Client: A tyrosine on a helix stands out at this site on the HTH cro/C1-type domain-containing protein. How does my antibody Fv meet it?

Target: MNIKNQTQDRQQILIDLYMQYLLNEITLGQLLAYLRKNILSMSQEQYANLVGISRRTLTDIEQDKGKLTQSVLDKVFKPLGLKAGLVPTHEHIVKKIIKPLE

Starting design: VH: EVQLVESGGGLVQPGGSLRLSCAASGFYIQVDALNWVRQAPGKGLEWVGEIDNNDDEITTHYAESVKGRFTISRDDSKNSLYLQMNSLKTEDTAVYYCARQVKRKSSSGHISKFFDPWGQGTTVTVSS VL: DIVMTQTPLSLSVTPGQPASISCKSSQSVKDSDGNTYLNWVLQKPGQSPQRLIYEVSKRFSGVPDRFSGSGSGTDFTLKISRVEAEDVGVYYCMQLVGLATFGQGTKLEIK

Predicted complex (target, then binder):
């Protein structure tokens, strides 16, 4: 799979997908899998080695299986510039956060 | 603003081929599983097949009635899904819909799956 | 394949009266992760299918509260407390535990 973006497009894709995640339109696993494949162009084996986890653990994360510690989440999202954190449960609160100027 | 729009339907003779397209907007098609569903005249909904975003490979699955004759593919650069239909039979006559299989995780940790959106459909008629 | 069986296949209701549609699956639609992937879809005359209810009982935004879903295991029910003219169409249950399968559909008409 060829890298599909210029530098500008990579940042916009990250922003778009992260907003979809915050709005509960995609899962954490879907976010990770898409960014790994389409921004970093890495296989699960390559990415698991990069972040210091097993391929099976990465597969489980991307399939939304099991429970994850904050430590693991921070490791797997660090190359993408993301870390574990709190997200509001109510969509209207999320919408207010992402559009703060009125 | 999330939309799916099918095209490419038409009249074709038995044994012929036809390629359907489904153009997506408002989301990246690589994220969710995508499905084809058909409806023969006066009949119910019948699942045709899916293309899923697998680990390092794209996976496809097909209903037994179309396996070996139909092929699902996608073009990420055009954000489009395709259904290649070969060796068409009169029983393939139907309206063909594409649908996105959404996966959501609630605040309680429960996973939901559902089809949203559905396309408007494109009609395929197989007759001599 | 999980077979979904709906009853009745056709239903004629006086406006303002309740309606009930049964959906039975050939095996559990509760996945190993504990989630139940049972949905209801409505197809109004001349339209494409549209979402109605997910996860057995949860209404999509814009779906009136006169629609309610219930059930567990293999037995599920869609109820409309007071049928209105806009409710005419064909109702399908469907499962997404495995590859998607649909019930035969229940056609709702107004008397």

Consultant: Every structure and outcome here is computed by comparing predicted interfaces, not measured. Numbering is sequential along each chain; HC and LC mark the antibody's heavy and light chains, and unmarked residues are the target's. That tyrosine, Y34, lies against HC Y28, HC Q30 and HC V31 of CDR-H1. CDR-H2 faces R36, K37 and R55, while CDR-H3 reaches N24 and D64.

Client: What happens with HC V31->W + HC D56->Q?

Consultant: The valine nestles against I26, Q30 and Y34; the aspartate forms salt bridges with R36 and R55. This candidate ranks worse than the start, and the antibody cannot be placed reliably. Crowding by tryptophan, loss of the negative charge, or both could be responsible.

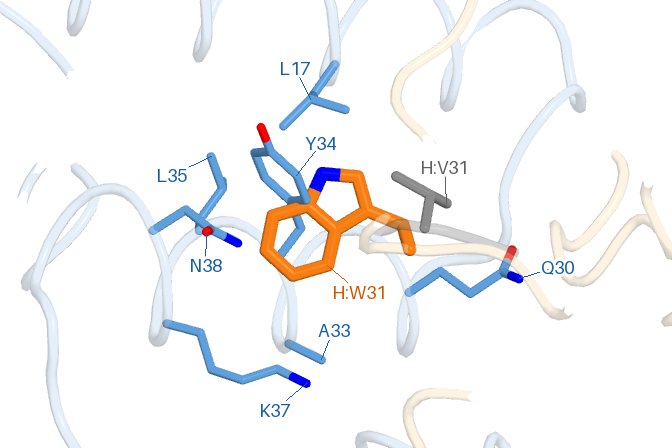
HC V31->W overlaid on the earlier pose near Q30 and Y34, with the old side chain gray, the new orange and target residues blue. Dashes in these pictures mark polar contacts in a single prediction; the description keeps to bonds found in a majority of the models.

Client: And HC K105->R + LC D33->Y?

Consultant: The CDR-H3 lysine grazes N24 and T27, and the CDR-L1 aspartate has no lasting contact. Computed binding goes up, making this the running best. The arginine hydrogen-bonds to N24 through its backbone, though HC R104 loses its own bond there, and the tyrosine rests against K65. Either substitution could supply the gain.

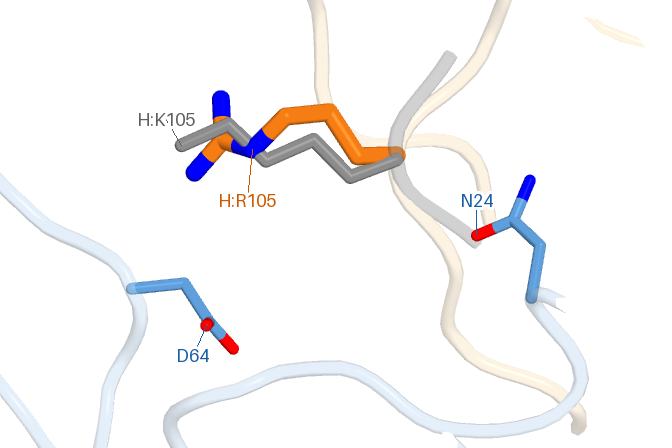
HC K105->R with N24 and D64.

Client: What about HC Y28->L?

Consultant: This tyrosine touches M1, I13, D16, L17 and Y34, and hydrogen-bonds to D16. Leucine scores below the running best. It only skims Q20 and Y34, probably lacking the ring's reach, and has no hydroxyl to offer D16.

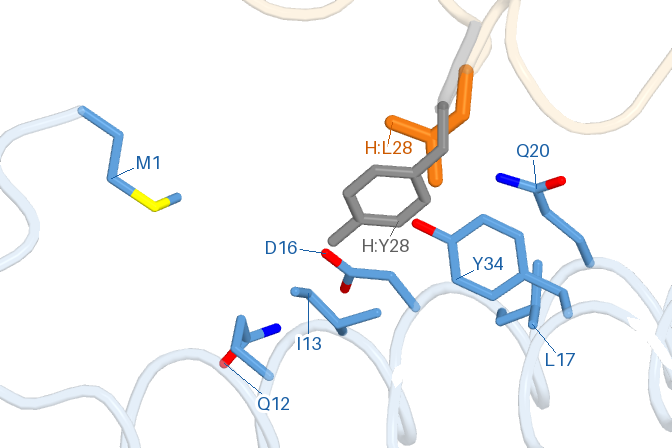
HC Y28->L with D16, L17, Q20 and Y34.

Client: How does HC Y28->V compare?

Consultant: The same ring and D16 bond are at stake. The modelled interaction gets weaker. Valine just brushes Y34, and among other shifts, the HC Q30 bond to Y34 and the HC D56 bridge to R55 disappear. A short, branched side chain seems unable to span this patch.

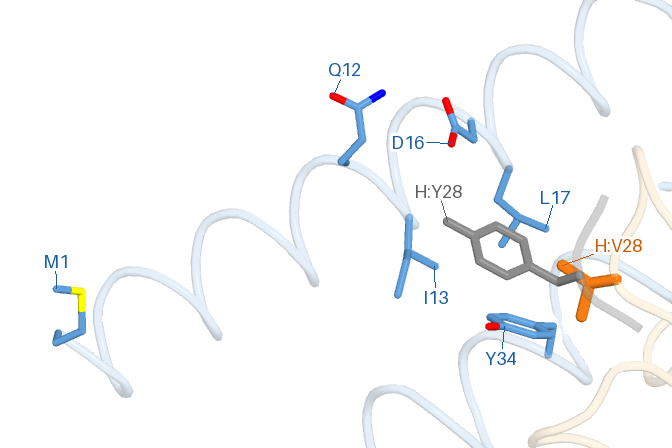
HC Y28->V with D16, L17 and Y34.

Client: And HC Y28->M?

Consultant: Here a long, flexible side chain replaces the ring beside D16, L17 and Y34. The substitution is expected to reduce affinity. Methionine keeps only the L17 contact, suggesting that hydrophobic length cannot stand in for a flat ring with a polar tip.

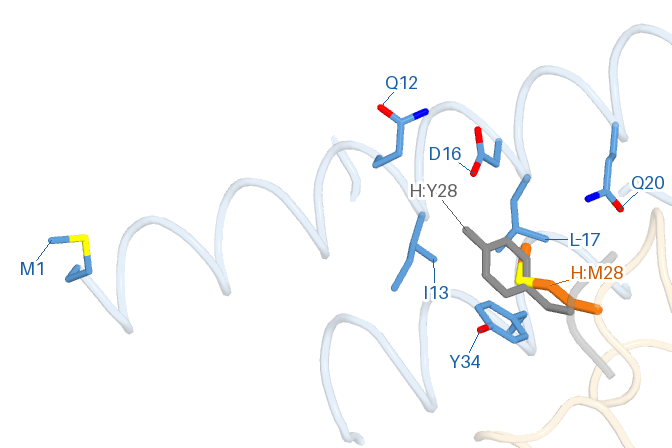
HC Y28->M with I13, D16, L17 and Y34.

Client: What does HC D55->G do?

Consultant: This CDR-H2 aspartate hydrogen-bonds to Q44 and Q63, and through its backbone to K37, while sitting near the negative E62. Glycine scores above the running best and is carried forward. Only the K37 bond survives. Relief from charge repulsion, or extra backbone freedom, may outweigh the lost bonds.

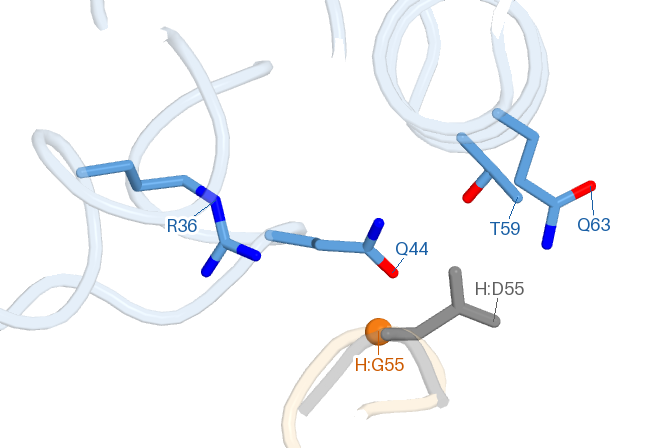
HC D55->G with R36, Q44 and Q63.

Client: How about HC I58->T + HC Q101->M?

Consultant: Neither residue, in CDR-H2 and CDR-H3 respectively, touches the target consistently. The pair ranks worse than the running best. The replacements also stay clear of the target, so contacts do not explain the drop.

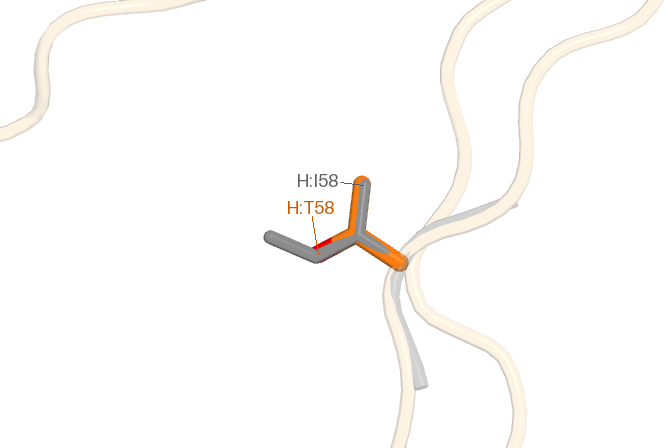
HC I58->T, with no target residue near enough to draw.

Client: And HC Q30->M + HC R105->Y?

Consultant: The glutamine leans on Y34 and hydrogen-bonds to it; the arginine has its backbone bond to N24. Computed binding goes down sharply. Methionine still touches Y34 but loses the hydrogen bond. Tyrosine keeps the N24 bond, contacts N24 and T27, and bonds to the backbone of L28, while HC R104 slips off N24. The losses may outweigh these additions, but neither substitution can be singled out.

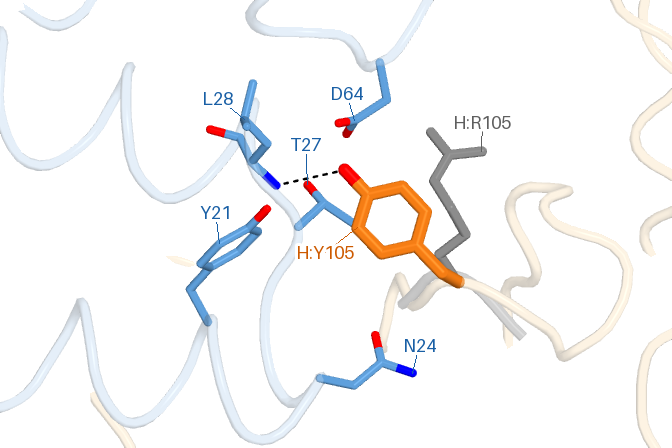
HC R105->Y with N24, T27 and L28.

Client: What about LC Y33->K?

Consultant: The ring lies against K65. With lysine, the candidate scores below the running best. The K65 contact persists, but it now brings positive charges together, which is probably less favorable than a neutral ring along a lysine's carbon chain.

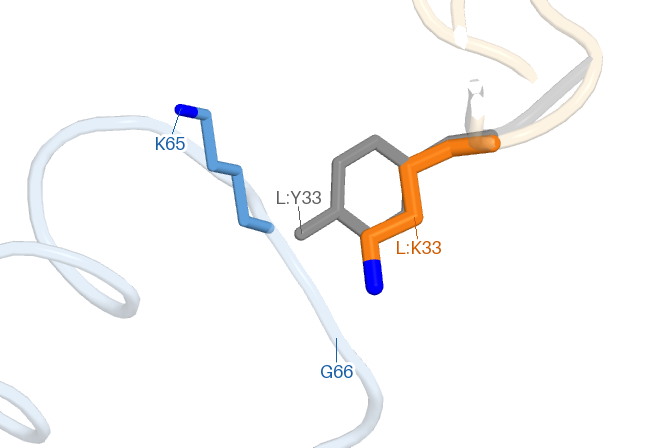
LC Y33->K with K65 and G66.

Client: And HC R104->Q?

Consultant: This CDR-H3 arginine rests on N24. The ranking is about level, so the running best stays. Glutamine preserves the contact and adds a hydrogen bond to N24, which suggests that positive charge is dispensable here.

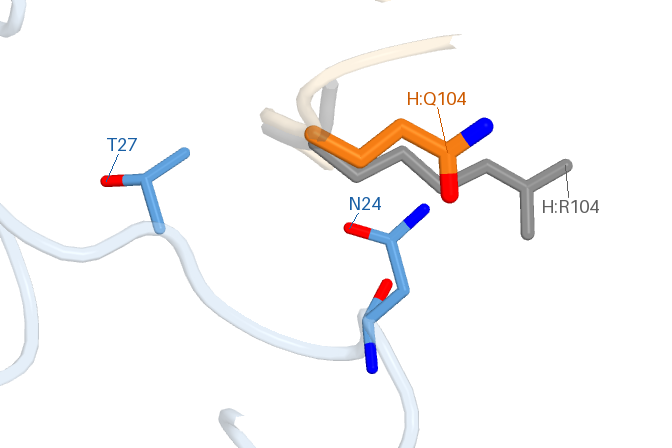
HC R104->Q with N24 and T27.

Client: What comes of HC D56->L?

Consultant: Besides bridging to R36 and R55, the aspartate touches S43 and Q44 and hydrogen-bonds to the Q44 backbone. The modelled interaction gets far weaker, and no dependable binding arrangement emerges. Leucine is similarly branched but can neither pair with arginines nor accept a side-chain hydrogen bond, so the carboxylate is likely an anchor.

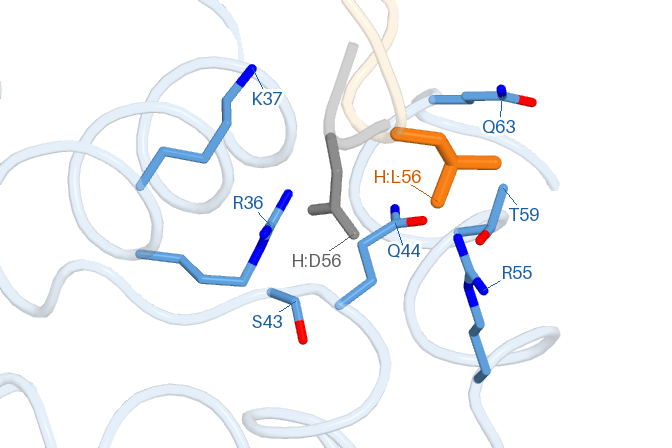
HC D56->L overlaid on the earlier pose near R36, Q44 and R55.

Client: How does LC L96->A fare?

Consultant: This CDR-L3 leucine has no regular partner on the target. Computed binding is essentially unchanged, and the leucine stays. Alanine finds no partner either, so the position probably contributes little to the interface.

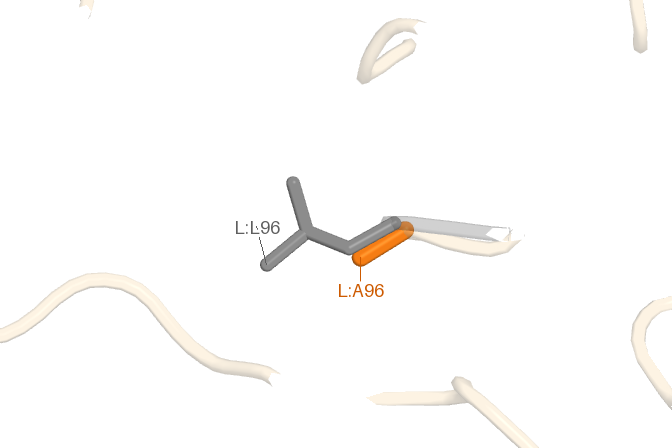
LC L96->A, with no target residue near enough to draw.

Client: And HC N54->E?

Consultant: The CDR-H2 asparagine makes glancing contact with Q63. This candidate scores about even with the running best and is not adopted. Glutamate makes no lasting contact, implying that the original one is worth little.

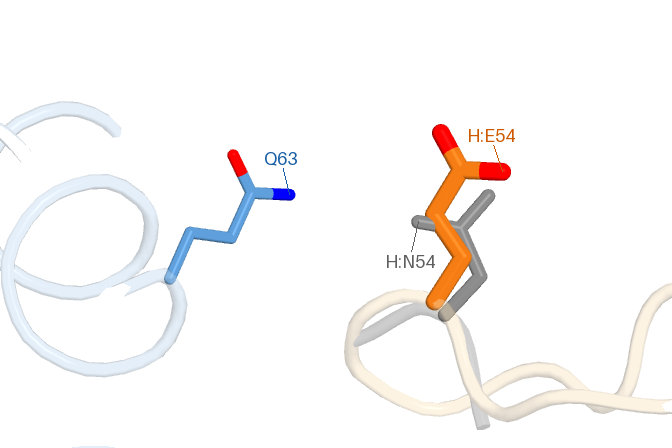
HC N54->E with Q63.

Client: What about HC I111->L?

Consultant: This CDR-H3 isoleucine sits against D64. The substitution is expected to leave affinity much the same, so isoleucine remains. Leucine, its isomer, seems to fill the same space beside D64, although HC K103 loses its close fit there and its bond to the Q63 backbone.

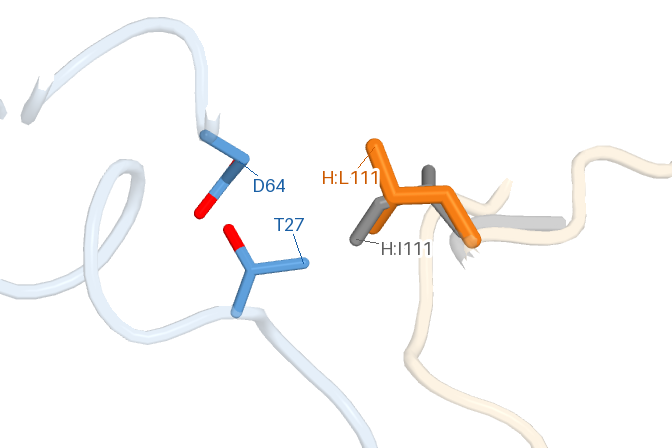
HC I111->L with T27 and D64.

Client: And HC Y28->G + HC R105->E?

Consultant: In the running best, the tyrosine contacts M1, D16 and L17 and bonds to D16, while the arginine's backbone bonds to N24. Together the substitutions rank worse. Glycine loses touch with the target, whereas glutamate retains the backbone bond. Removing the ring is a plausible cause, given the other replacements at that position, but the charge reversal may contribute.

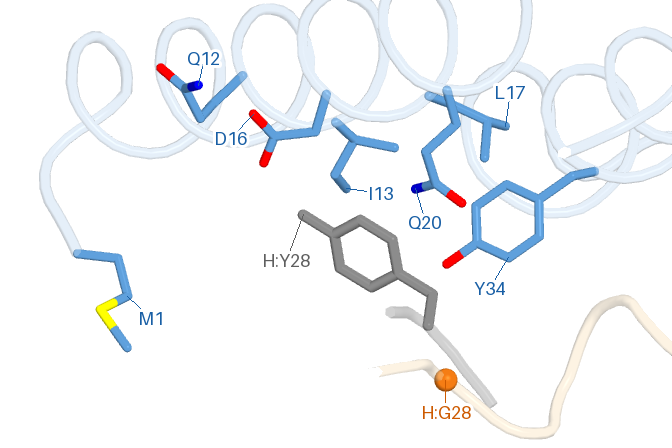
HC Y28->G with M1, D16, L17 and Y34.

Client: What happens with HC D32->P + LC F60->H?

Consultant: The CDR-H1 aspartate hydrogen-bonds to the target's Q30; the CDR-L2 phenylalanine has no stable contact. The modelled interaction gets stronger, and both substitutions are kept. Proline only grazes Q30 and histidine remains unengaged, so contacts do not account for the gain. Proline might stiffen its loop, but its effect is not isolated.

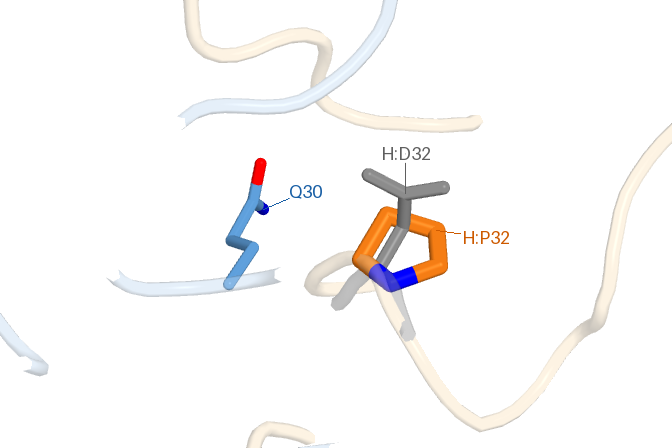
HC D32->P with the target's Q30.

Client: Which design is best overall?

Consultant: That one, carrying HC D32->P + HC D55->G + HC K105->R + LC D33->Y + LC F60->H. It ranks far better than the start, and its interface is predicted with confidence.

Final design: VH: EVQLVESGGGLVQPGGSLRLSCAASGFYIQVPALNWVRQAPGKGLEWVGEIDNNGDEITTHYAESVKGRFTISRDDSKNSLYLQMNSLKTEDTAVYYCARQVKRRSSSGHISKFFDPWGQGTTVTVSS VL: DIVMTQTPLSLSVTPGQPASISCKSSQSVKDSYGNTYLNWVLQKPGQSPQRLIYEVSKRHSGVPDRFSGSGSGTDFTLKISRVEAEDVGVYYCMQLVGLATFGQGTKLEIK

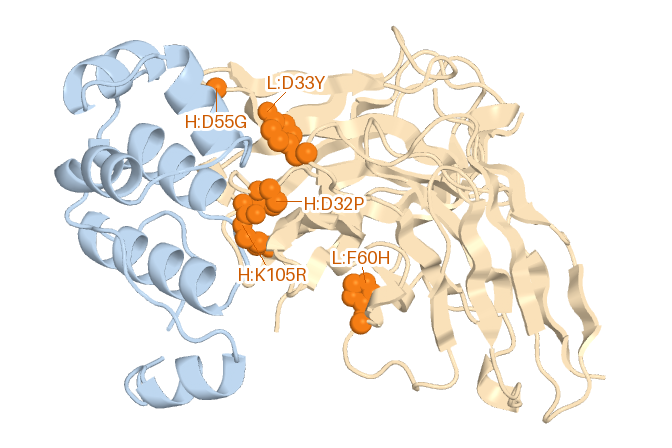
The whole final complex, with the target pale blue, the binder pale orange and side chains that differ from the start as orange spheres.

Client: So what does this target want from a binder?

Consultant: The predictions favor two anchors: tyrosine at HC 28, covering L17 and Y34 and bonding to D16, and aspartate at HC 56, pairing with R36 and R55. They prefer glycine to aspartate at HC 55, near E62, and tyrosine to lysine at LC 33, against K65.

The favored design also keeps polar HC Q30 and compact HC V31 against Y34, although these are varied only alongside other substitutions. HC K103, never varied, supplies a positive charge for D64, and HC R105 holds N24 through its backbone. HC 54, HC 104, HC 111 and LC 96 tolerate the replacements tried.

The predictions argue against aliphatic side chains at HC 28, removing the charge at HC 56, and placing like charges face to face across the interface.